# A minibinder interface on a Nitrosomonadales phage tail protein

The surface covered by the binder, on a phage tail protein from Nitrosomonadales, comprised an acidic helix, neighbouring strands with exposed hydrophobic side chains, and their flanking loops. The 89-residue starting design lay across it with two helices and a connecting loop. All structures and outcomes described here were computed, not measured.

Target sequence: MLTDLVLARITSQVSGLGSTGIAANLAAIKRGTTKFPAVFVVPKNRRGTGNRYMTGVVAQKREVRIQIVMAVRNISGVTGSKAITDIEQLYDLIDGALFGYCPSADHDPMMLESGQMIELRDGECWWVDEYVTAFDRRV

Starting binder: ETEEEKRRRLRRFLWAKEAYKRFGEKNEEQLENLRRRLRGRSGSSSSSGFSITVDSGADPDEIIARMRRIYEKTFRRYDAFEEELEAEL

A model of the two together, with the target as the first chain:
């Protein structure tokens, strides 16, 4: 599964991670987070796209999206600024592992489609990236 | 180089260009959502499916500036990646 490949890539390329895993939602991620920094892979729905006109061969491109939930905790700063610095560093490590990475020979490079902060409180910063890749399915 | 390798190279280049465009569109939306959250203090649902929760004591200007820095790095990442794909002749 794509989520397994992505998690394996993250754990092989990024050292110093605490809790990691695959999870269906934020509640499960929070329950699974016992050690920071934490990184979880969240599957999203698959979507089909149109024909490839450049090849002259009819193929259905299948886009697959996943979310990478990142969390850090640093209570040494005032108003969460140290946690933001730490999430920026974790973001950079995840970017290095995933951006442009092909999960298999049949997948396009993973591209970042969006990223946003989802929580900043109590010295914790939580961030989600959404990556997209695609592969061909012959019809 | 085989025809299949040429097709794969072209595919990846076009893929990166489309992804770049999508990220640019999402960047604007995500930053505006964060601004509204920080100023309005009312919950706005994110299109990611996650609620956004930020301490009321956080400095909105600092948070926005740091988010801009992250997005600017991603744009540069895309620029560099497109150059790499284009240079693989």
């Amino acid at each position: 599964m794509l989520t397994d490949l992505v998690l394996a890539r993250i754990t092989s390329q990024v050292s110093g991670l605490g809790s990691t895993g695959i999870a269906a939602n934020l509640a499960a991620i929070k329950r699974g987070t016992t050690k920071f920094p934490a990184v979880f892979v969240v599957p999203k729905n698959r979507r089909g796209t149109g024909n490839r006109y450049m090849t002259g061969v009819v193929a259905q491109k299948r886009e697959v999206r996943i979310q990478i939930v990142m969390a850090v905790r640093n209570i040494s700063g005032v108003t969460g600024s140290k946690a933001i610095t730490d999430i920026e560093q974790l973001y950079d490590l995840i970017d290095g592992a995933l951006f442009g990475y092909c999960p298999s020979a049949d997948h396009d490079p993973m591209m970042l489609e969006s990223g946003q902060m989802i929580e900043l409180r109590d010295g914790e910063c939580w961030w989600v990236d959404e990556y997209v890749t695609a592969f061909d399915r012959r019809v | 180089e085989t025809e299949e390798e040429k097709r794969r190279r072209l595919r990846r280049f076009l893929w990166a260009k489309e992804a770049y465009k999508r990220f640019g569109e999402k960047n604007e939306e995500q930053l505006e959502n964060l601004r509204r959250r920080l100023r309005g203090r009312s919950g706005s649902s994110s299109s990611s499916g996650f609620s956004i929760t930020v301490d009321s004591g956080a400095d909105p200007d600092e948070i926005i500036a740091r988010m801009r820095r992250i997005y600017e790095k991603t744009f540069r990442r895309y620029d560099a990646f497109e150059e790499e794909l284009e240079a693989e002749l």

Each mutant was compared with the template, the best design up to that point. Substituted residues always belong to the binder, and their contact partners to the target.

## The first helix and its surroundings

The first mutant combined Phe23→Asp and Phe50→Asp. Phe23 had rested on Leu112, Glu113 and Ser114, while Phe50, in the loop, lay against Leu26, Gln67, Ile118 and Val128. After these substitutions, predicted affinity was lower. The binder shifted, with Asp23 touching Ser114 and hydrogen-bonding to the Gly115 backbone, and Asp50 only grazing Gln116. Small carboxylates probably could not replace the nonpolar surface of the rings.

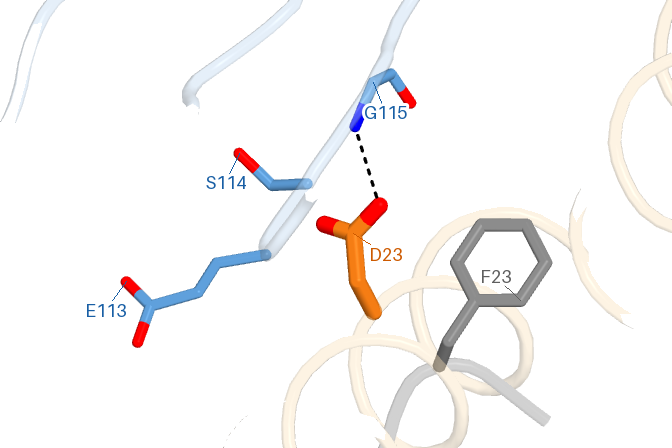
Phe23→Asp near target Glu113, Ser114 and Gly115, with the old binder overlaid on the new pose (old side chain gray, new orange, target residues blue). Each close-up shows one of several predicted models, with close polar atoms joined by dashes; the description keeps to bonds found in a majority of the models.

Arg12→Lys and Lys73→Leu altered a first-helix contact with Pro109 and a second-helix salt bridge to Asp92. The pair spared predicted affinity. Lys12 still met Pro109, and Leu73 lay against Tyr91 and Asp92. The binder's Arg77 took up a salt bridge to Asp92, perhaps compensating for the lost one.

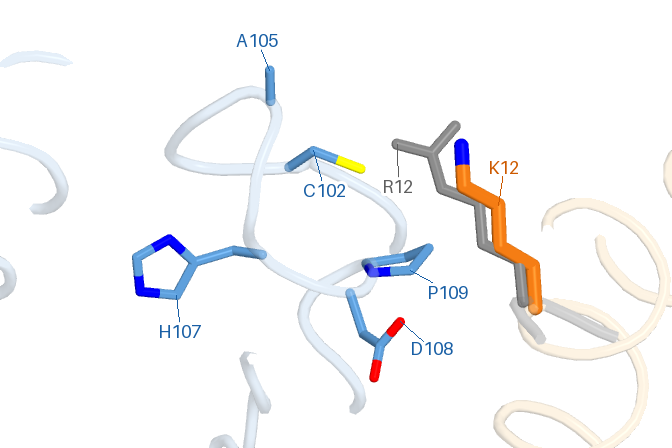
Arg12→Lys beside target His107, Asp108 and Pro109.

Arg11→Leu was paired with Phe81→Lys. Arg11 had formed salt bridges with Asp108 and Asp136, and Phe81, on the second helix, had covered Phe99, Gly100, Pro109 and Met111. The computed verdict was a loss. Leu11 made little contact, and Lys81 retained only Pro109 and Met111. Either the missing salt bridges or a charge on a hydrophobic patch could have been responsible.

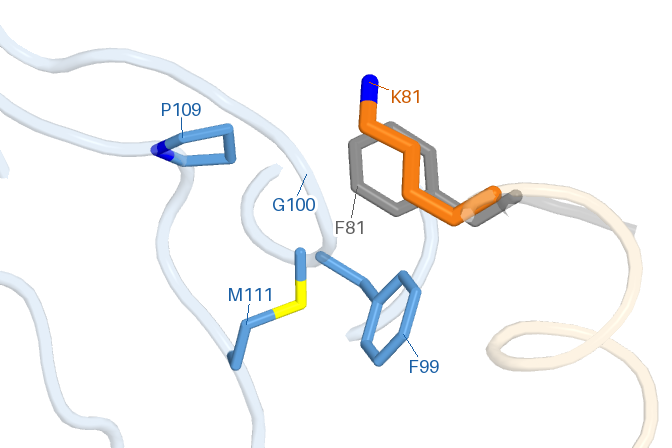
Phe81→Lys beside target Phe99, Gly100, Pro109 and Met111.

Arg22→Tyr and Lys73→Glu replaced two basic residues, the former paired with Glu63 and Glu113, the latter with Asp92. Upon these substitutions, the complex was predicted to form far less readily. No reliable pose emerged. Since leucine had been tolerated at 73, losing that salt bridge was an unlikely sole cause; repulsion from Asp92 or the loss of Arg22 was more plausible.

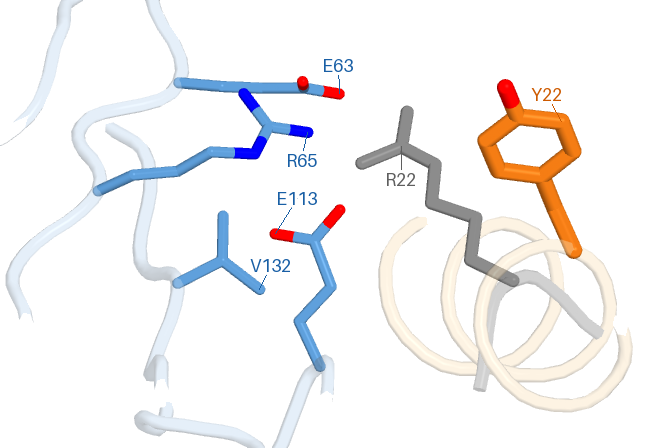
Arg22→Tyr near target Glu63, Arg65, Glu113 and Val132.

Phe23→Leu reduced the side chain lying over Leu112 to Ser114. It came with Asp55→Val, at a loop residue that touched Arg121 and hydrogen-bonded to the backbones of Leu120 and Asp122. Once both were introduced, the modelled interaction weakened greatly. Leu23 no longer reached Leu112, and Val55 kept the Leu120 bond but lost that to Asp122. The aspartate's bond may have outweighed its unfavorable proximity to another acid, although the two effects were not separated.

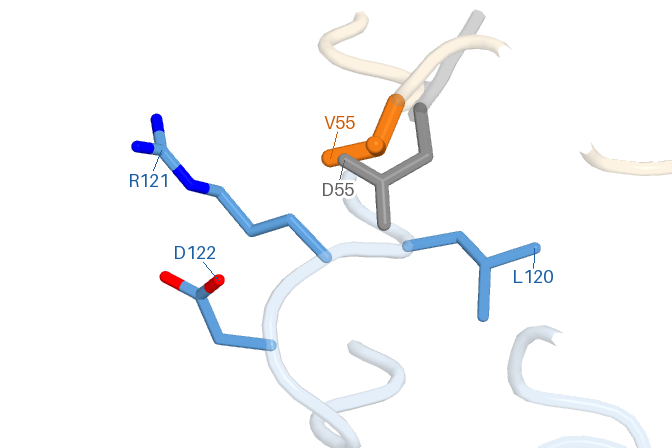
Asp55→Val beside target Leu120, Arg121 and Asp122.

Arg22→His and Phe81→Gln revisited the salt bridges to Glu63 and Glu113 and the patch around Phe99. After this change, predicted affinity was much lower, and the binder could not be placed with confidence. Histidine is short and mostly uncharged, and glutamine is polar, so neither was likely to reproduce the original interactions.

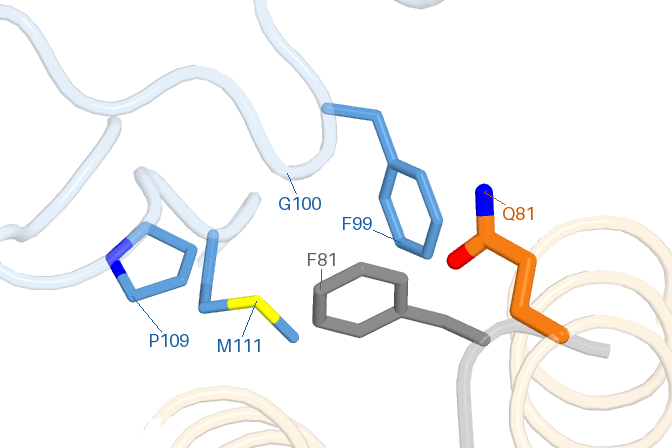
Phe81→Gln near target Phe99, Gly100, Pro109 and Met111.

## The loop and the target's strands

Gln30→Glu changed a first-helix residue resting on Gln116, while Phe50→Ser removed the ring from the patch around Ile118 and Val128. Together they severely compromised predicted affinity. The binder moved, Glu30 scarcely reached Gln116, and Ser50 found no stable partner. The ring may have anchored the original pose, though the added charge could also have contributed.

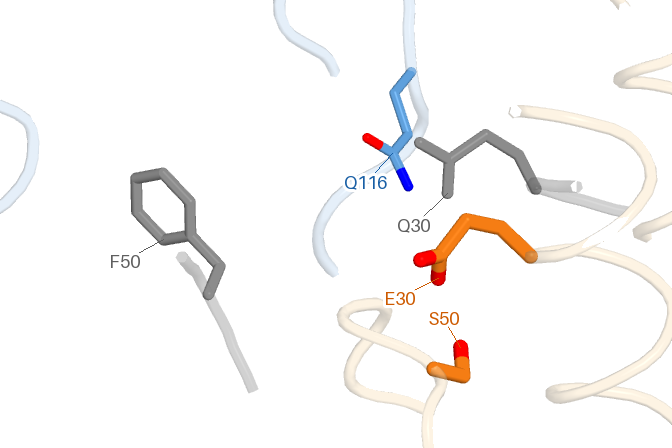
Gln30→Glu and Phe50→Ser near target Gln116, with the old binder overlaid on the new pose.

Phe23→Gln and Phe50→Thr placed neutral polar groups where the rings had met Leu112 to Ser114 and the Ile118 patch. The prediction returned a loss. In a displaced pose, Gln23 touched only Ser114 and Thr50 brushed Gln116. The resemblance to the double aspartate mutant suggested that lost packing mattered even without added charge.

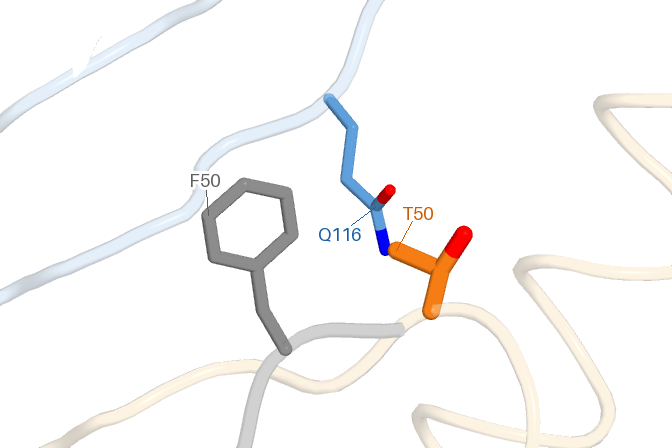
Phe50→Thr near target Gln116, with the old binder overlaid on the new pose.

Ala16→Leu enlarged a first-helix residue at the edge of Met111, and Phe50→Tyr added a hydroxyl to the ring on the Ile118 patch. Upon these substitutions, the complex was expected to form about as readily. Leu16 remained peripheral, while Tyr50 kept all the phenylalanine's partners and added a hydrogen bond to Gln67. Retaining the ring apparently sufficed.

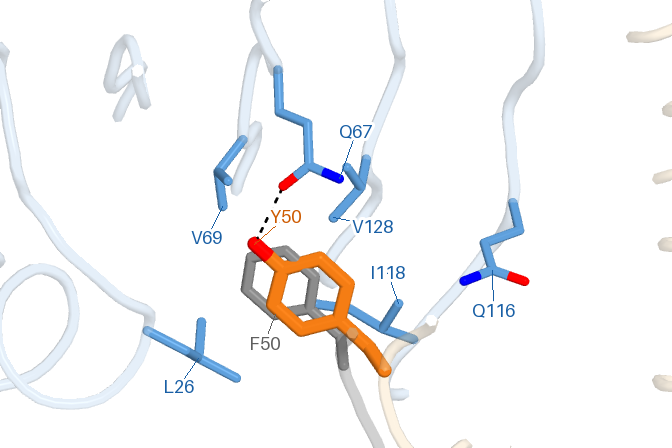
Phe50→Tyr among target Leu26, Gln67, Ile118 and Val128.

## The two helical faces

Trp15→Arg was combined with Arg66→Leu. On the first helix, Trp15 had spread over Lys61, Glu63, Asp108, Pro109, Met111 and Val132 to Ala134, bonding to the Pro109 backbone. On the second, Arg66 had touched Ile84, hydrogen-bonded to Thr85 and formed a salt bridge with Glu88. Once both were introduced, the modelled interaction strengthened, and this mutant became the template.

Arg15 formed a salt bridge with Glu63, and Leu66 settled against Ile84, Glu88 and Trp127. The binder shifted, its Arg12 replacing its Arg11 as the partner of Asp108. A similar shift had accompanied poorer mutants, so movement alone was an unlikely explanation. Leucine plausibly suited the nonpolar surface of Ile84 and Trp127, but neither substitution could be credited alone.

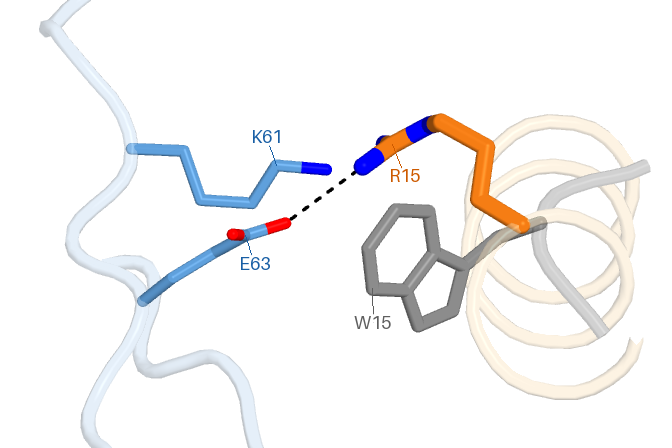
Trp15→Arg near target Lys61 and Glu63, with the old binder overlaid on the new pose.

In this template, Ala16 lay on Met111, and Glu62 of the second helix skimmed Ser81 and Ile84. After Ala16→Val and Glu62→Ser, predicted affinity was about the same. Val16 additionally reached Glu113 and Val132, while Ser62 only grazed Ile84. The extra contacts brought no evident benefit.

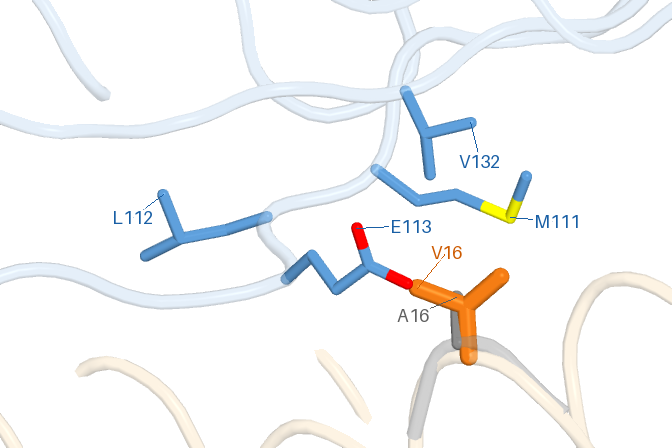
Ala16→Val beside target Met111, Glu113 and Val132.

Leu66→Ala and Arg69→Gln shortened two second-helix residues, one packed against Ile84, Glu88 and Trp127, the other salt-bridged to Glu88. The pair compromised predicted affinity. Both replacements made only marginal contact, and the binder's Lys73 also lost its bridge to Glu88. Reduced hydrophobic packing and weaker charge pairing probably both counted.

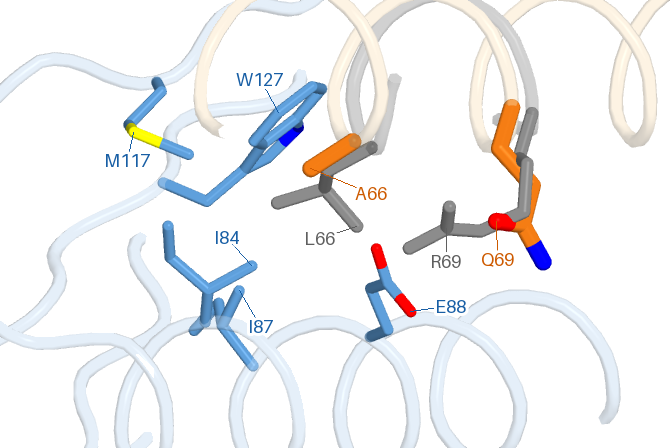
Leu66→Ala and Arg69→Gln near target Ile84, Glu88 and Trp127.

Met67→His and Tyr71→Asn also lay on the second helix. Met67 had touched Gln116, Met117 and Trp127, and Tyr71 had hydrogen-bonded to the Gly115 backbone. The computed verdict was a gain, and both substitutions joined Arg15 and Leu66 in the template. His67 stayed against Met117 and Trp127 and bonded to the Met117 backbone, whereas Asn71 had no persistent contact. The binder's Tyr20 gained a backbone hydrogen bond with Glu113. Histidine's ability to pack and hydrogen-bond at once may have helped, as may removing the bulky tyrosine.

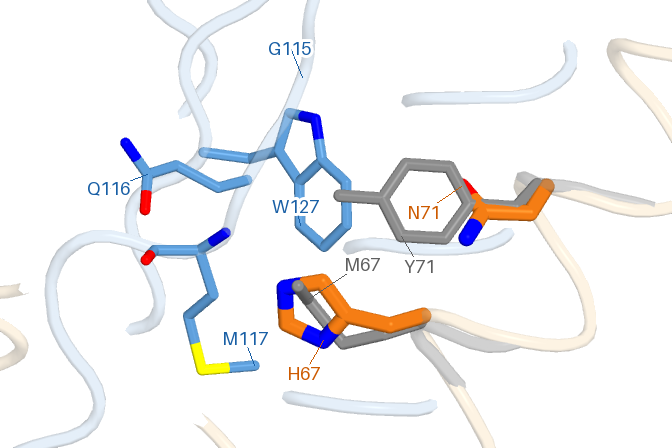
Met67→His and Tyr71→Asn near target Gly115, Gln116, Met117 and Trp127.

## Contacts along the strand edge and acidic helix

Phe50→Thr was next paired with Arg69→Lys. By now Phe50 touched only Gln116, while Arg69 still paired with Glu88. Upon these substitutions, the complex was predicted to form about as readily. Thr50 had no lasting contact, and Lys69 preserved the salt bridge. Having left its original patch, the ring was apparently dispensable, and either basic residue seemed to serve at 69.

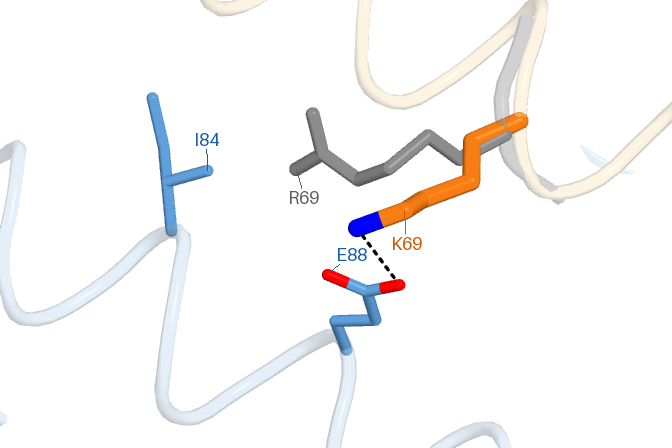
Arg69→Lys beside target Ile84 and Glu88.

Tyr20→Phe altered a first-helix ring lying along Leu112 to Ser114, with its backbone bonded to Glu113, and Ala58→Val enlarged a loop residue just reaching Thr79 and Leu120. Once they were introduced, the modelled interaction persisted essentially unaltered. Phe20 kept the packing without the backbone bond, and Val58 rested on Leu120. The hydroxyl thus appeared unnecessary.

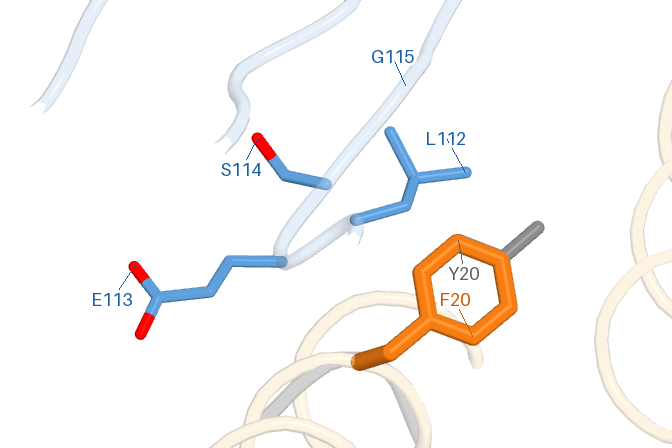
Tyr20→Phe along target Leu112, Glu113, Ser114 and Gly115.

Ser51→Gly affected a loop residue at the fringe of Ile118, and Thr74→Val a second-helix residue against Leu112. After both, predicted affinity was about the same. Gly51 remained marginal, and Val74 kept the Leu112 contact, presumably because valine and threonine are so similar in shape.

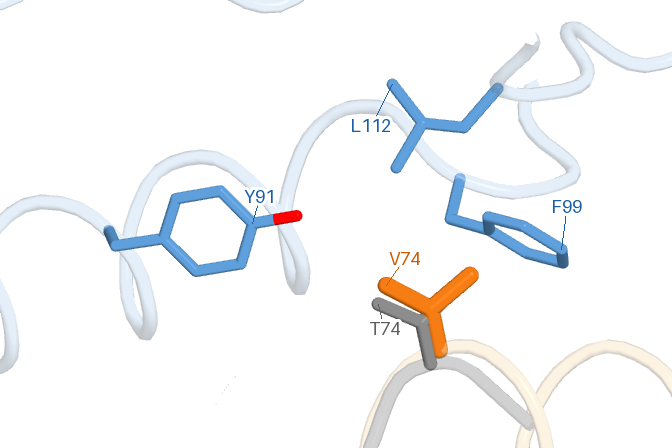
Thr74→Val near target Tyr91, Phe99 and Leu112.

Phe23→Arg replaced a ring now lying over Ser114 to Gln116, and Ile52→Leu changed a loop residue against Met117 and Ile118. These substitutions spared predicted affinity. Arg23 kept only Ser114, Leu52 additionally touched Glu119, and the binder's Asn27 engaged Gly115 and Gln116. The ring may have mattered less in this pose, where Tyr20 of the binder covered Leu112.

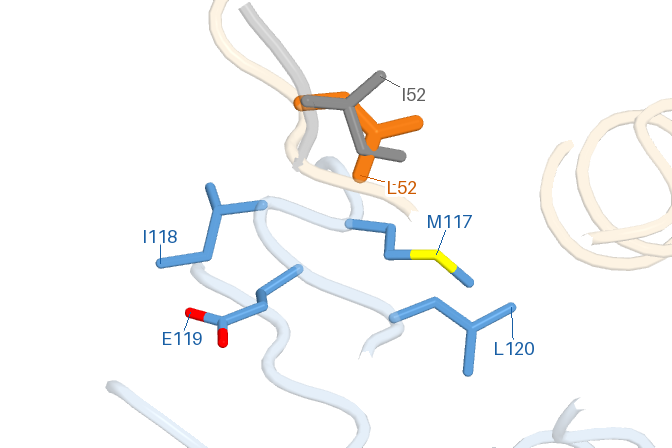
Ile52→Leu along target Met117, Ile118, Glu119 and Leu120.

Phe13→Met and Arg69→Tyr changed a first-helix contact with Met111 and the salt bridge to Glu88. The computed verdict was a large loss. The binder shifted, Met13 held no consistent contact, and Tyr69 lay against Glu88 without a charge to pair with it. This fitted the earlier glutamine and lysine results at 69, although losing Phe13 might have mattered as much.

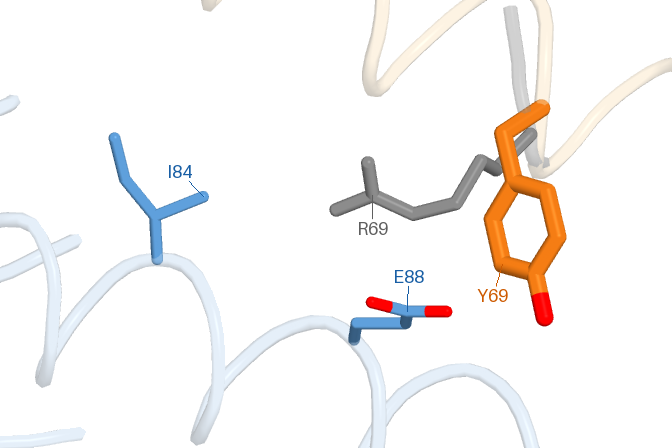
Arg69→Tyr beside target Ile84 and Glu88.

## The resulting interface

The best design carried Trp15→Arg, Arg66→Leu, Met67→His and Tyr71→Asn. It was predicted to bind better than the starting design, with a confidently modelled interface, although neither Arg15 nor Asn71 made a steady contact there.

Final binder: ETEEEKRRRLRRFLRAKEAYKRFGEKNEEQLENLRRRLRGRSGSSSSSGFSITVDSGADPDEIIALHRRINEKTFRRYDAFEEELEAEL

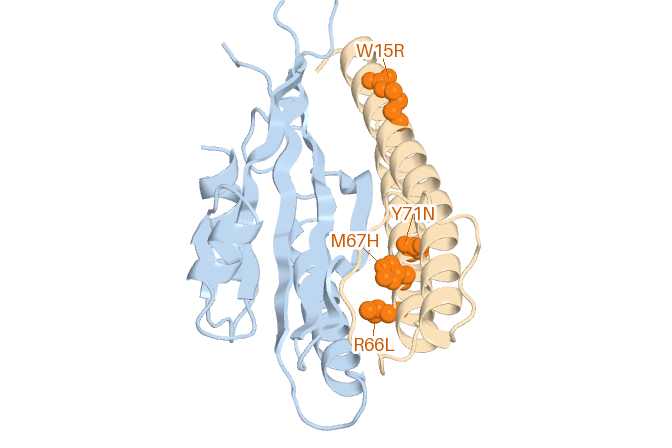
The final complex, with the target pale blue, the binder pale orange and side chains that differ from the start as orange spheres.

Because substitutions came in pairs, preferences at single positions remained inferences. On the second helix, the predictions favored leucine at binder position 66 against the target's Ile84 and Trp127, and histidine at 67 against Met117, accompanied by asparagine at 71. They favored arginine or lysine at 69, facing Glu88, and retention of Phe81 by the target's Gly100 and Pro109.

On the first helix, the favored design combined Arg15 with Arg12, which paired with the target's Asp108. It placed Phe13 on Met111 and an aromatic residue at 20 along Leu112 to Ser114. In the loop, the binder's Thr53 and Asp55 formed backbone bonds to the strand bearing Ile118 and Leu120. Rings at binder positions 23 and 50 appeared important in the starting pose but replaceable later, and Arg22 seemed worth keeping, though it was varied only in the starting pose.

The predictions argued against mutants with alanine at 66, an uncharged residue at 69, glutamate at 73, a polar or charged residue at 81, or valine at 55. Overall, they favored hydrophobic cover for the target's exposed nonpolar residues, hydrogen bonds to its strand edge, and positive charge opposite its acidic helix.